Minibinder design against Cmr5

An arginine on a helix of Cmr5, with another arginine beside it and a tryptophan one turn away, is the most distinctive residue of this binding site. The target is the CRISPR type III-B/RAMP module-associated protein Cmr5 from Gammaproteobacteria, possibly a single domain of it, and the binder is a 64-residue minibinder.

Target sequence: MQPRSQIVATAAFERINSRKDKSIEENKKYATLAHKLPTMVLQNGLAQATGFLLAKSEDHHKALLEDLTAVFKQVDAKLANIADDDKGEALHNEIIQSDLHQIMRYTREALEIAGWLRRYVQGVLKIDATGEVNDDHHNPAEAK

Starting binder: QKEELEALKAMLDAIRKDIELVEYFLSSDPSRDPEERRLFKWVLREFKEDYRFIERLYRRLARQ

A model of the two together, with the target as the first chain:
């Protein structure tokens, strides 16, 4: 009854829905990063992607890594006990210590998680891949 | 409602882009490790399933 994709989708929604209270400026930064995350994983590998997020340490890098960690903990039993408020350091350490089977599993999971985060960024936060807000109701040809 | 339909449409667009991205990486490197190719094919199948799921929700809501 609980397919893994449903668990991932539910957990990712909770993370993105909670971002509605953030400023539009911060959410644009998060969205730009979230839209790039799948490419970073596909091109550079999971360890490089999480390492980059950890090293940059700006608020939106930390937020994305925290969201990844929170969803990973719900999806992968091996990761269930890593700390939520570690800003992703524990997640990254698990990834770099992983054997081939573990890293392939984590990479599949990361791509699925990143996909759902991106979907909700576009569907819930209304921010597309260019970082632009798609919902422009309050800008109806104002003064020029 | 219209807001829910717009959100579902935006999600479908995002999934389509995810599918295109994985297909690009599958087609762009013929020397890619076979295990990694198998992983990406699995991910592609999962994304296509996600698309069908959200599409069914969209159609159901649109019929109201």
């Amino acid at each position: 009854m609980q397919p893994r994709s449903q668990i991932v989708a539910t957990a990712a929604f909770e993370r993105i829905n909670s971002r509605k209270d953030k400023s539009i400026e911060e959410n644009k930064k998060y969205a730009t990063l979230a839209h790039k995350l799948p490419t970073m994983v596909l091109q550079n590998g999971l360890a490089q992607a999480t390492g980059f997020l950890l090293a940059k340490s700006e608020d939106h890098h930390k937020a994305l890594l925290e969201d990844l960690t929170a969803v990973f903990k719900q999806v992968d039993a091996k990761l269930a006990n890593i700390a939520d408020d570690d800003k992703g350091e524990a997640l990254h350490n698990e990834i770099i210590q992983s054997d081939l089977h573990q890293i392939m599993r984590y990479t599949r999971e990361a791509l699925e998680i990143a996909g759902w985060l991106r979907r909700y960024v576009q569907g819930v936060l209304k921010i597309d891949a260019t970082g632009e807000v798609n919902d422009d109701h309050h800008n109806p040809a104002e003064a020029k | 409602q219209k807001e829910e339909l717009e959100a579902l449409k935006a999600m479908l667009d995002a999934i389509r882009k995810d599918i295109e991205l994985v297909e690009y990486f599958l087609s762009s490197d013929p020397s890619r490790d076979p295990e990694e190719r198998r992983l990406f094919k699995w991910v592609l199948r999962e994304f296509k399933e996600d698309y069908r799921f959200i599409e069914r929700l969209y159609r159901r809501l649109a019929r109201q």

All structures and outcomes here come from computer prediction, not from measurement. The arginine is target R119, and its neighbors are R118 and W116. The binder's first helix runs past this group toward target P38, L42 and Q43, while its second follows the target from M104 to R119. Each candidate is compared with the parent sequence, meaning the best design up to that point.

The first candidate is M11V, in the binder's first helix, where methionine rests against target R119 and Y120. If tested, it should come out about level with the parent sequence, which stays in place. Valine still reaches R119 but not Y120, and binder A7 loses touch with target G123. Those contacts appear to be dispensable.

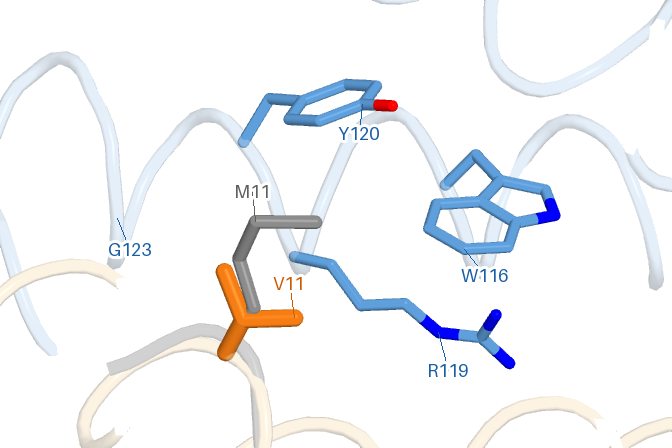
M11V beside target W116, R119, Y120 and G123, with the old side chain in gray, the new one in orange and target residues in blue. Here and below, any dashes link polar atoms that lie close in one sampled model; a bond that most other predictions lack is treated as absent in the text.

D18W replaces a first-helix aspartate that forms salt bridges with target R118 and R119. Introducing it lowers the predicted affinity, and it is dropped. The variant cannot be placed reliably on the target, so its contacts are unknown. Tryptophan probably costs the binder both by removing the charge that pairs with the arginines and by needing much more room.

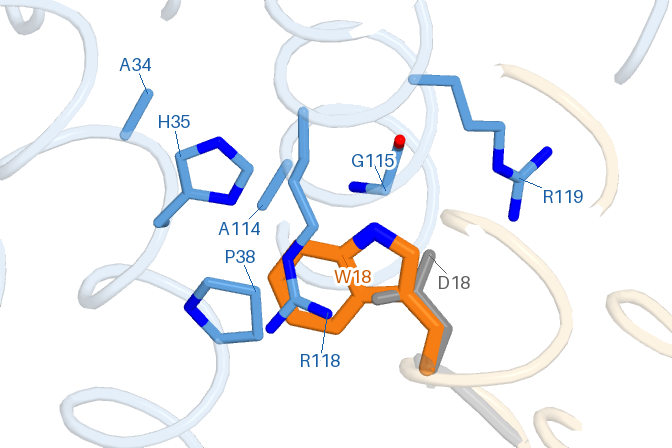
D18W laid onto the parent's pose, with target A34, H35, P38, G115, R118 and R119.

Next door, the binder is altered by K17E, at a lysine that only grazes target R118, Q122 and A129. Its predicted grip tightens, and this candidate becomes the parent sequence. The glutamate makes a salt bridge with R118. The likely gain comes from turning a positive charge near that arginine into a complementary negative one.

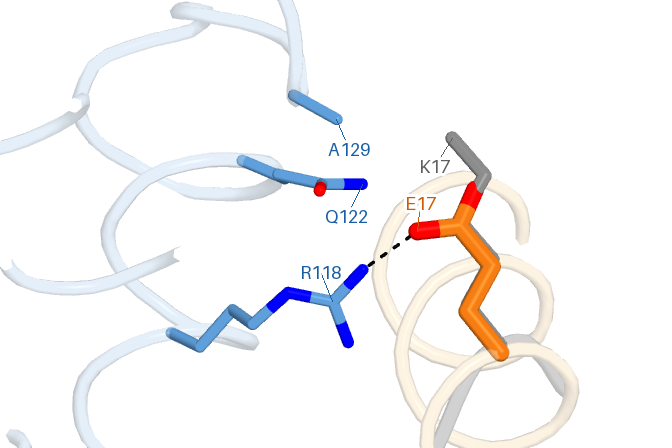
K17E with target R118, Q122 and A129.

F40Y adds a hydroxyl to a second-helix phenylalanine that lies against target L42. The variant's modelled binding underperforms the parent's, so phenylalanine stays. Tyrosine keeps L42 and also reaches target L111, so an extra contact is not enough. A polar hydroxyl may be poorly accommodated among these leucines.

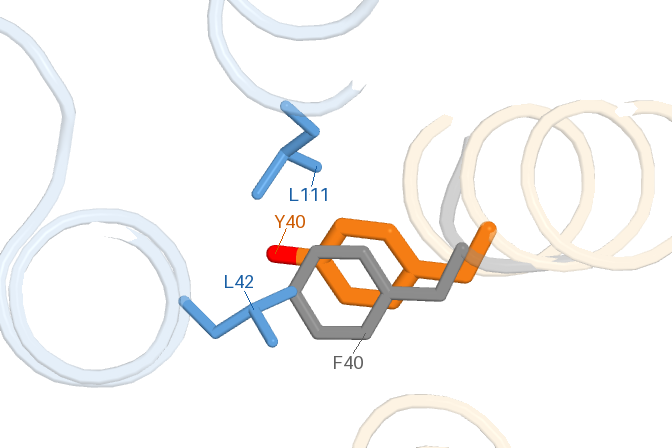
F40Y with target L42 and L111.

E36K reverses the charge of a second-helix glutamate that brushes target L42 and M104. Predicted binding worsens, and the mutation is not kept. Lysine retains only a faint contact with L42. Such light contacts explain little, though an acid may suit this arginine-rich target face better than a base does.

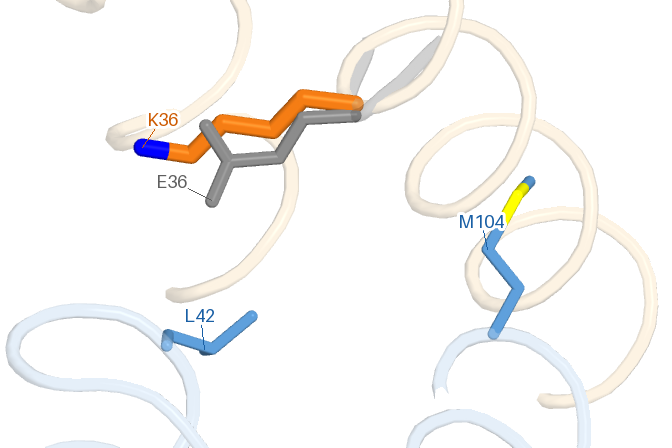
E36K with target L42 and M104.

I15M exchanges a first-helix isoleucine, which leans on target R119, for methionine. It is computed to be a much worse binder and is discarded. No dependable binding arrangement emerges. One possibility is that the space beside R119 does not suit a longer, unbranched side chain.

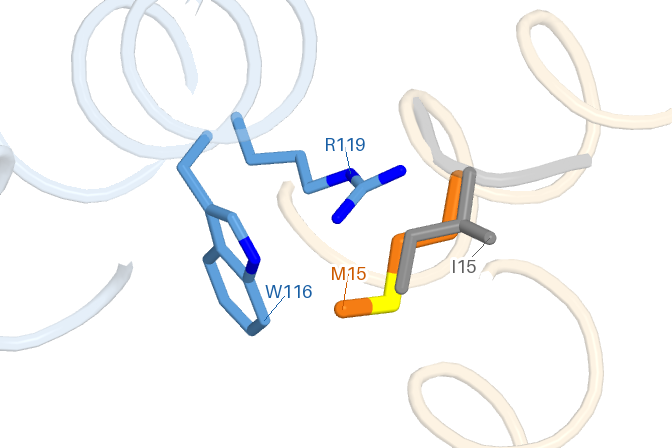
I15M with target W116 and R119.

E6D shortens a glutamate near the start of the first helix that just reaches target H138, in a loop. In a test it should roughly match the parent sequence, which is retained. Aspartate has no consistent target contact, suggesting that the light touch on H138 contributes little.

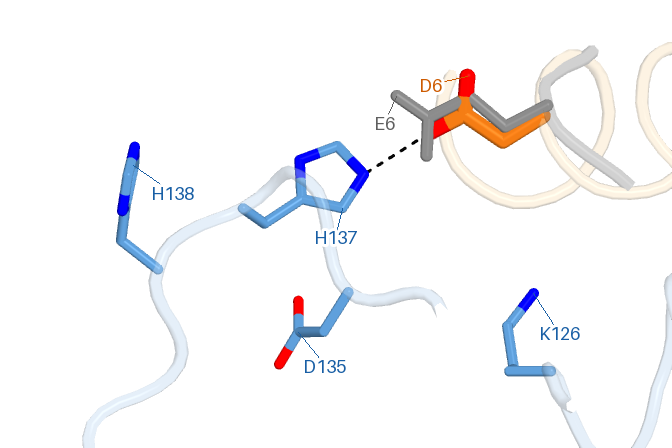
E6D with target K126, D135, H137 and H138.

E36G strips away the binder glutamate that skims target L42 and M104. The mutation reduces predicted affinity and is set aside. The model gives no trustworthy placement for this variant. Glycine tends to destabilize helices, but it also removes the negative charge, as lysine does. Loss of the acid could account for both results, although the contacts do not establish this.

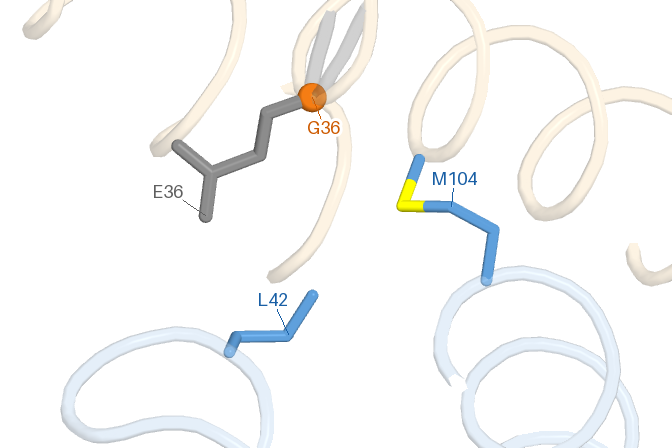
E36G with target L42 and M104.

The binder is next changed by F53Y, at a second-helix phenylalanine that sits against target M1. Its hold on the target is expected to loosen, and the parent stands. Tyrosine keeps no regular contact with the target. The more polar ring may be a poorer partner for methionine.

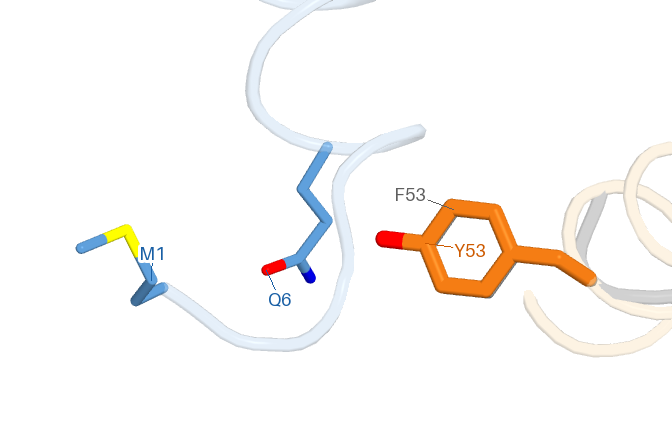
F53Y with target M1 and Q6.

D50L concerns a second-helix aspartate that contacts target W116 and forms a salt bridge with R119, while lying close to the like charge of target E112. The variant's predicted binding falls far short of the parent's, and it is rejected. Its position on the target is uncertain. Leucine would relieve any repulsion from E112, but losing the charge that pairs with R119 probably matters much more.

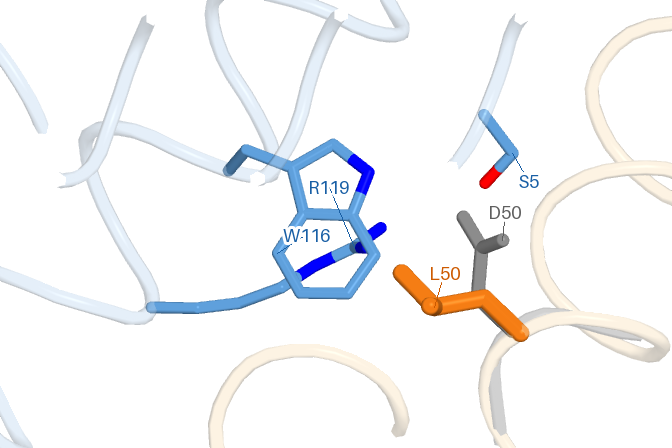
D50L laid onto the parent's pose, with target S5, W116 and R119.

A10G removes the methyl group of a first-helix alanine that nestles against target Q122. Modelled binding weakens, so alanine remains. Glycine makes only glancing contact with Q122 and G123. Elsewhere, binder L21 gains target T39, but binder D50 and I54 both lose W116. A looser fit at Q122 and a more flexible helix may be unsettling the wider interface.

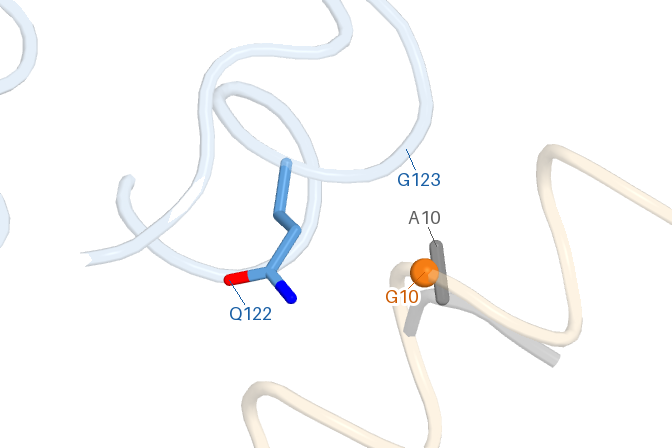
A10G with target Q122 and G123.

L21A trims a first-helix leucine that fits against target P38 and L42. The prediction is a much poorer binder, which is not carried forward. The model cannot settle on how it docks. Alanine is presumably too short to cover this nonpolar patch, pointing to the leucine as a hydrophobic anchor.

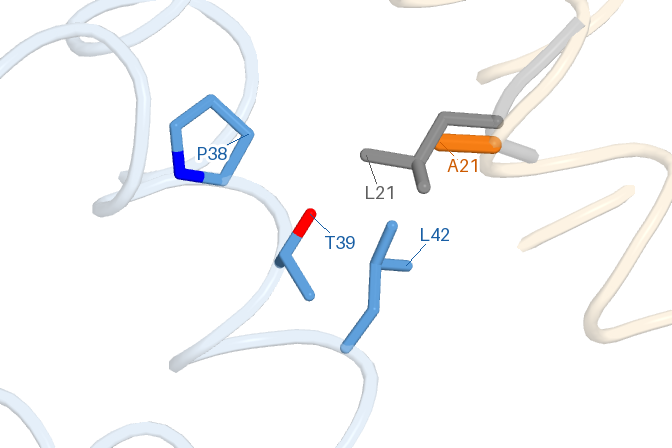
L21A with target P38, T39 and L42.

I15R puts arginine in place of the binder isoleucine that rests on target R119. If tested, it should finish behind the parent sequence, which is unchanged. The binder shifts, and the new arginine forms a salt bridge with target E112 while approaching the like charge of R108. Binder M11 moves from target R119 and Y120 to S5 and Q6, binder A14 meets W116, and binder A7 leaves G123. As with methionine, a long side chain seems not to fit beside R119, and the new salt bridge apparently fails to compensate.

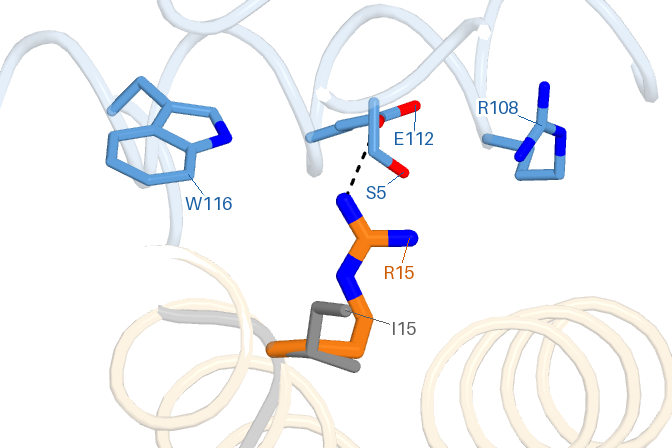
I15R with the old binder laid onto the new pose, showing target S5, R108, E112 and W116.

F47M replaces a second-helix phenylalanine that presses against target L111. This lowers the computed affinity and is not adopted. Methionine gives up L111 and only brushes R119. Binder D18 also loses its salt bridge to R119, and binder D50 draws away from target W116 and E112. The rigid ring may both cover L111 and help hold the surrounding contacts in position.

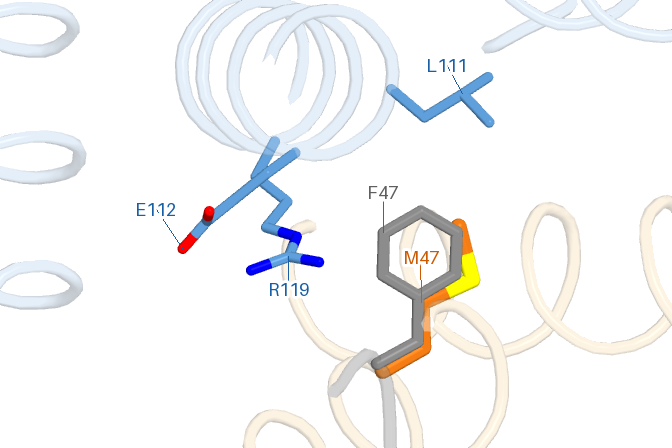
F47M with target L111, E112 and R119.

The binder is altered by I15T, again at the isoleucine lying against target R119. Its predicted grip becomes much tighter, and the candidate, now carrying I15T/K17E, becomes the parent sequence. Threonine keeps the close contact with R119 and adds a hydrogen bond to it. Like isoleucine, it is compact and branches near the backbone, but it also offers a hydroxyl. That combination plausibly explains why it suits a position where the longer methionine and arginine do not.

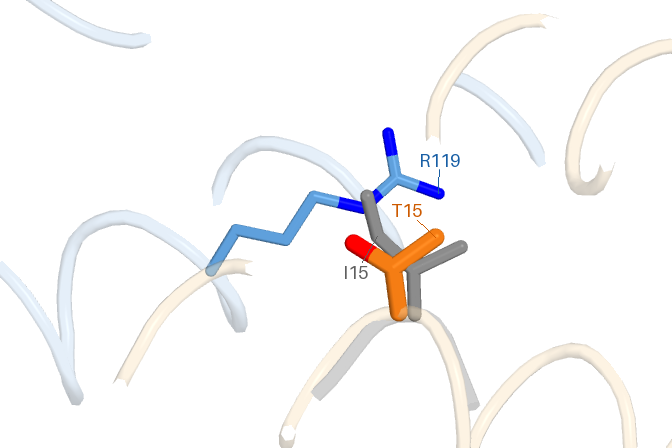
I15T with target R119.

D50H substitutes histidine for the binder aspartate that pairs with target R119, touches W116 and sits near E112. The variant is predicted to bind far less well than the parent and is dropped. Histidine contacts all of these residues and hydrogen bonds to R119, but the salt bridge is gone. Taken with leucine, this suggests that the position needs a negative charge, for which a neutral hydrogen bond is no substitute.

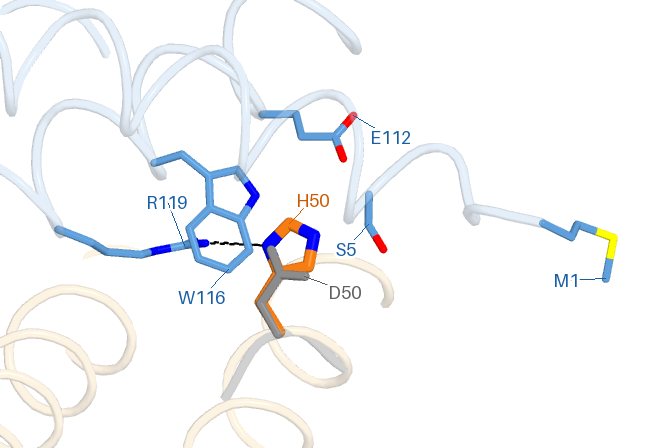
D50H with target M1, S5, E112, W116 and R119.

The best design overall is I15T/K17E. It is predicted to bind far better than the starting binder, and its interface is modelled with confidence.

Final binder: QKEELEALKAMLDATREDIELVEYFLSSDPSRDPEERRLFKWVLREFKEDYRFIERLYRRLARQ

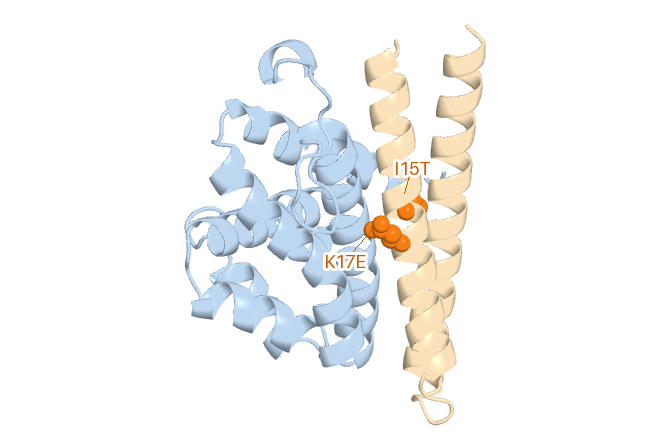
The final complex, with the target in pale blue, the binder in pale orange and the side chains changed by I15T/K17E as orange spheres.

The predictions favor a binder that surrounds target R118 and R119 with complementary side chains. That means acids at binder positions 17, 18 and 50, with E17 facing R118, D50 facing R119 and D18 bridging both. At position 15 they favor a short, branched side chain that can hydrogen bond to R119, as threonine does.

Around the nonpolar patch of target P38, L42 and L111, the predictions favor binder L21, F40 and F47. They also prefer to keep alanine at position 10 against target Q122, phenylalanine at 53 and, for less clear reasons, glutamate at 36. Binder F25, L39, W42, V43 and I54 contribute further packing but are untested, while positions 6 and 11 tolerate the shorter side chains tried.

The changes to avoid, on these predictions, are neutralizing D18 or D50, lengthening the side chain at 15, shrinking L21, replacing the ring at 47, adding hydroxyls to F40 or F53, and putting glycine at the helical positions 10 and 36.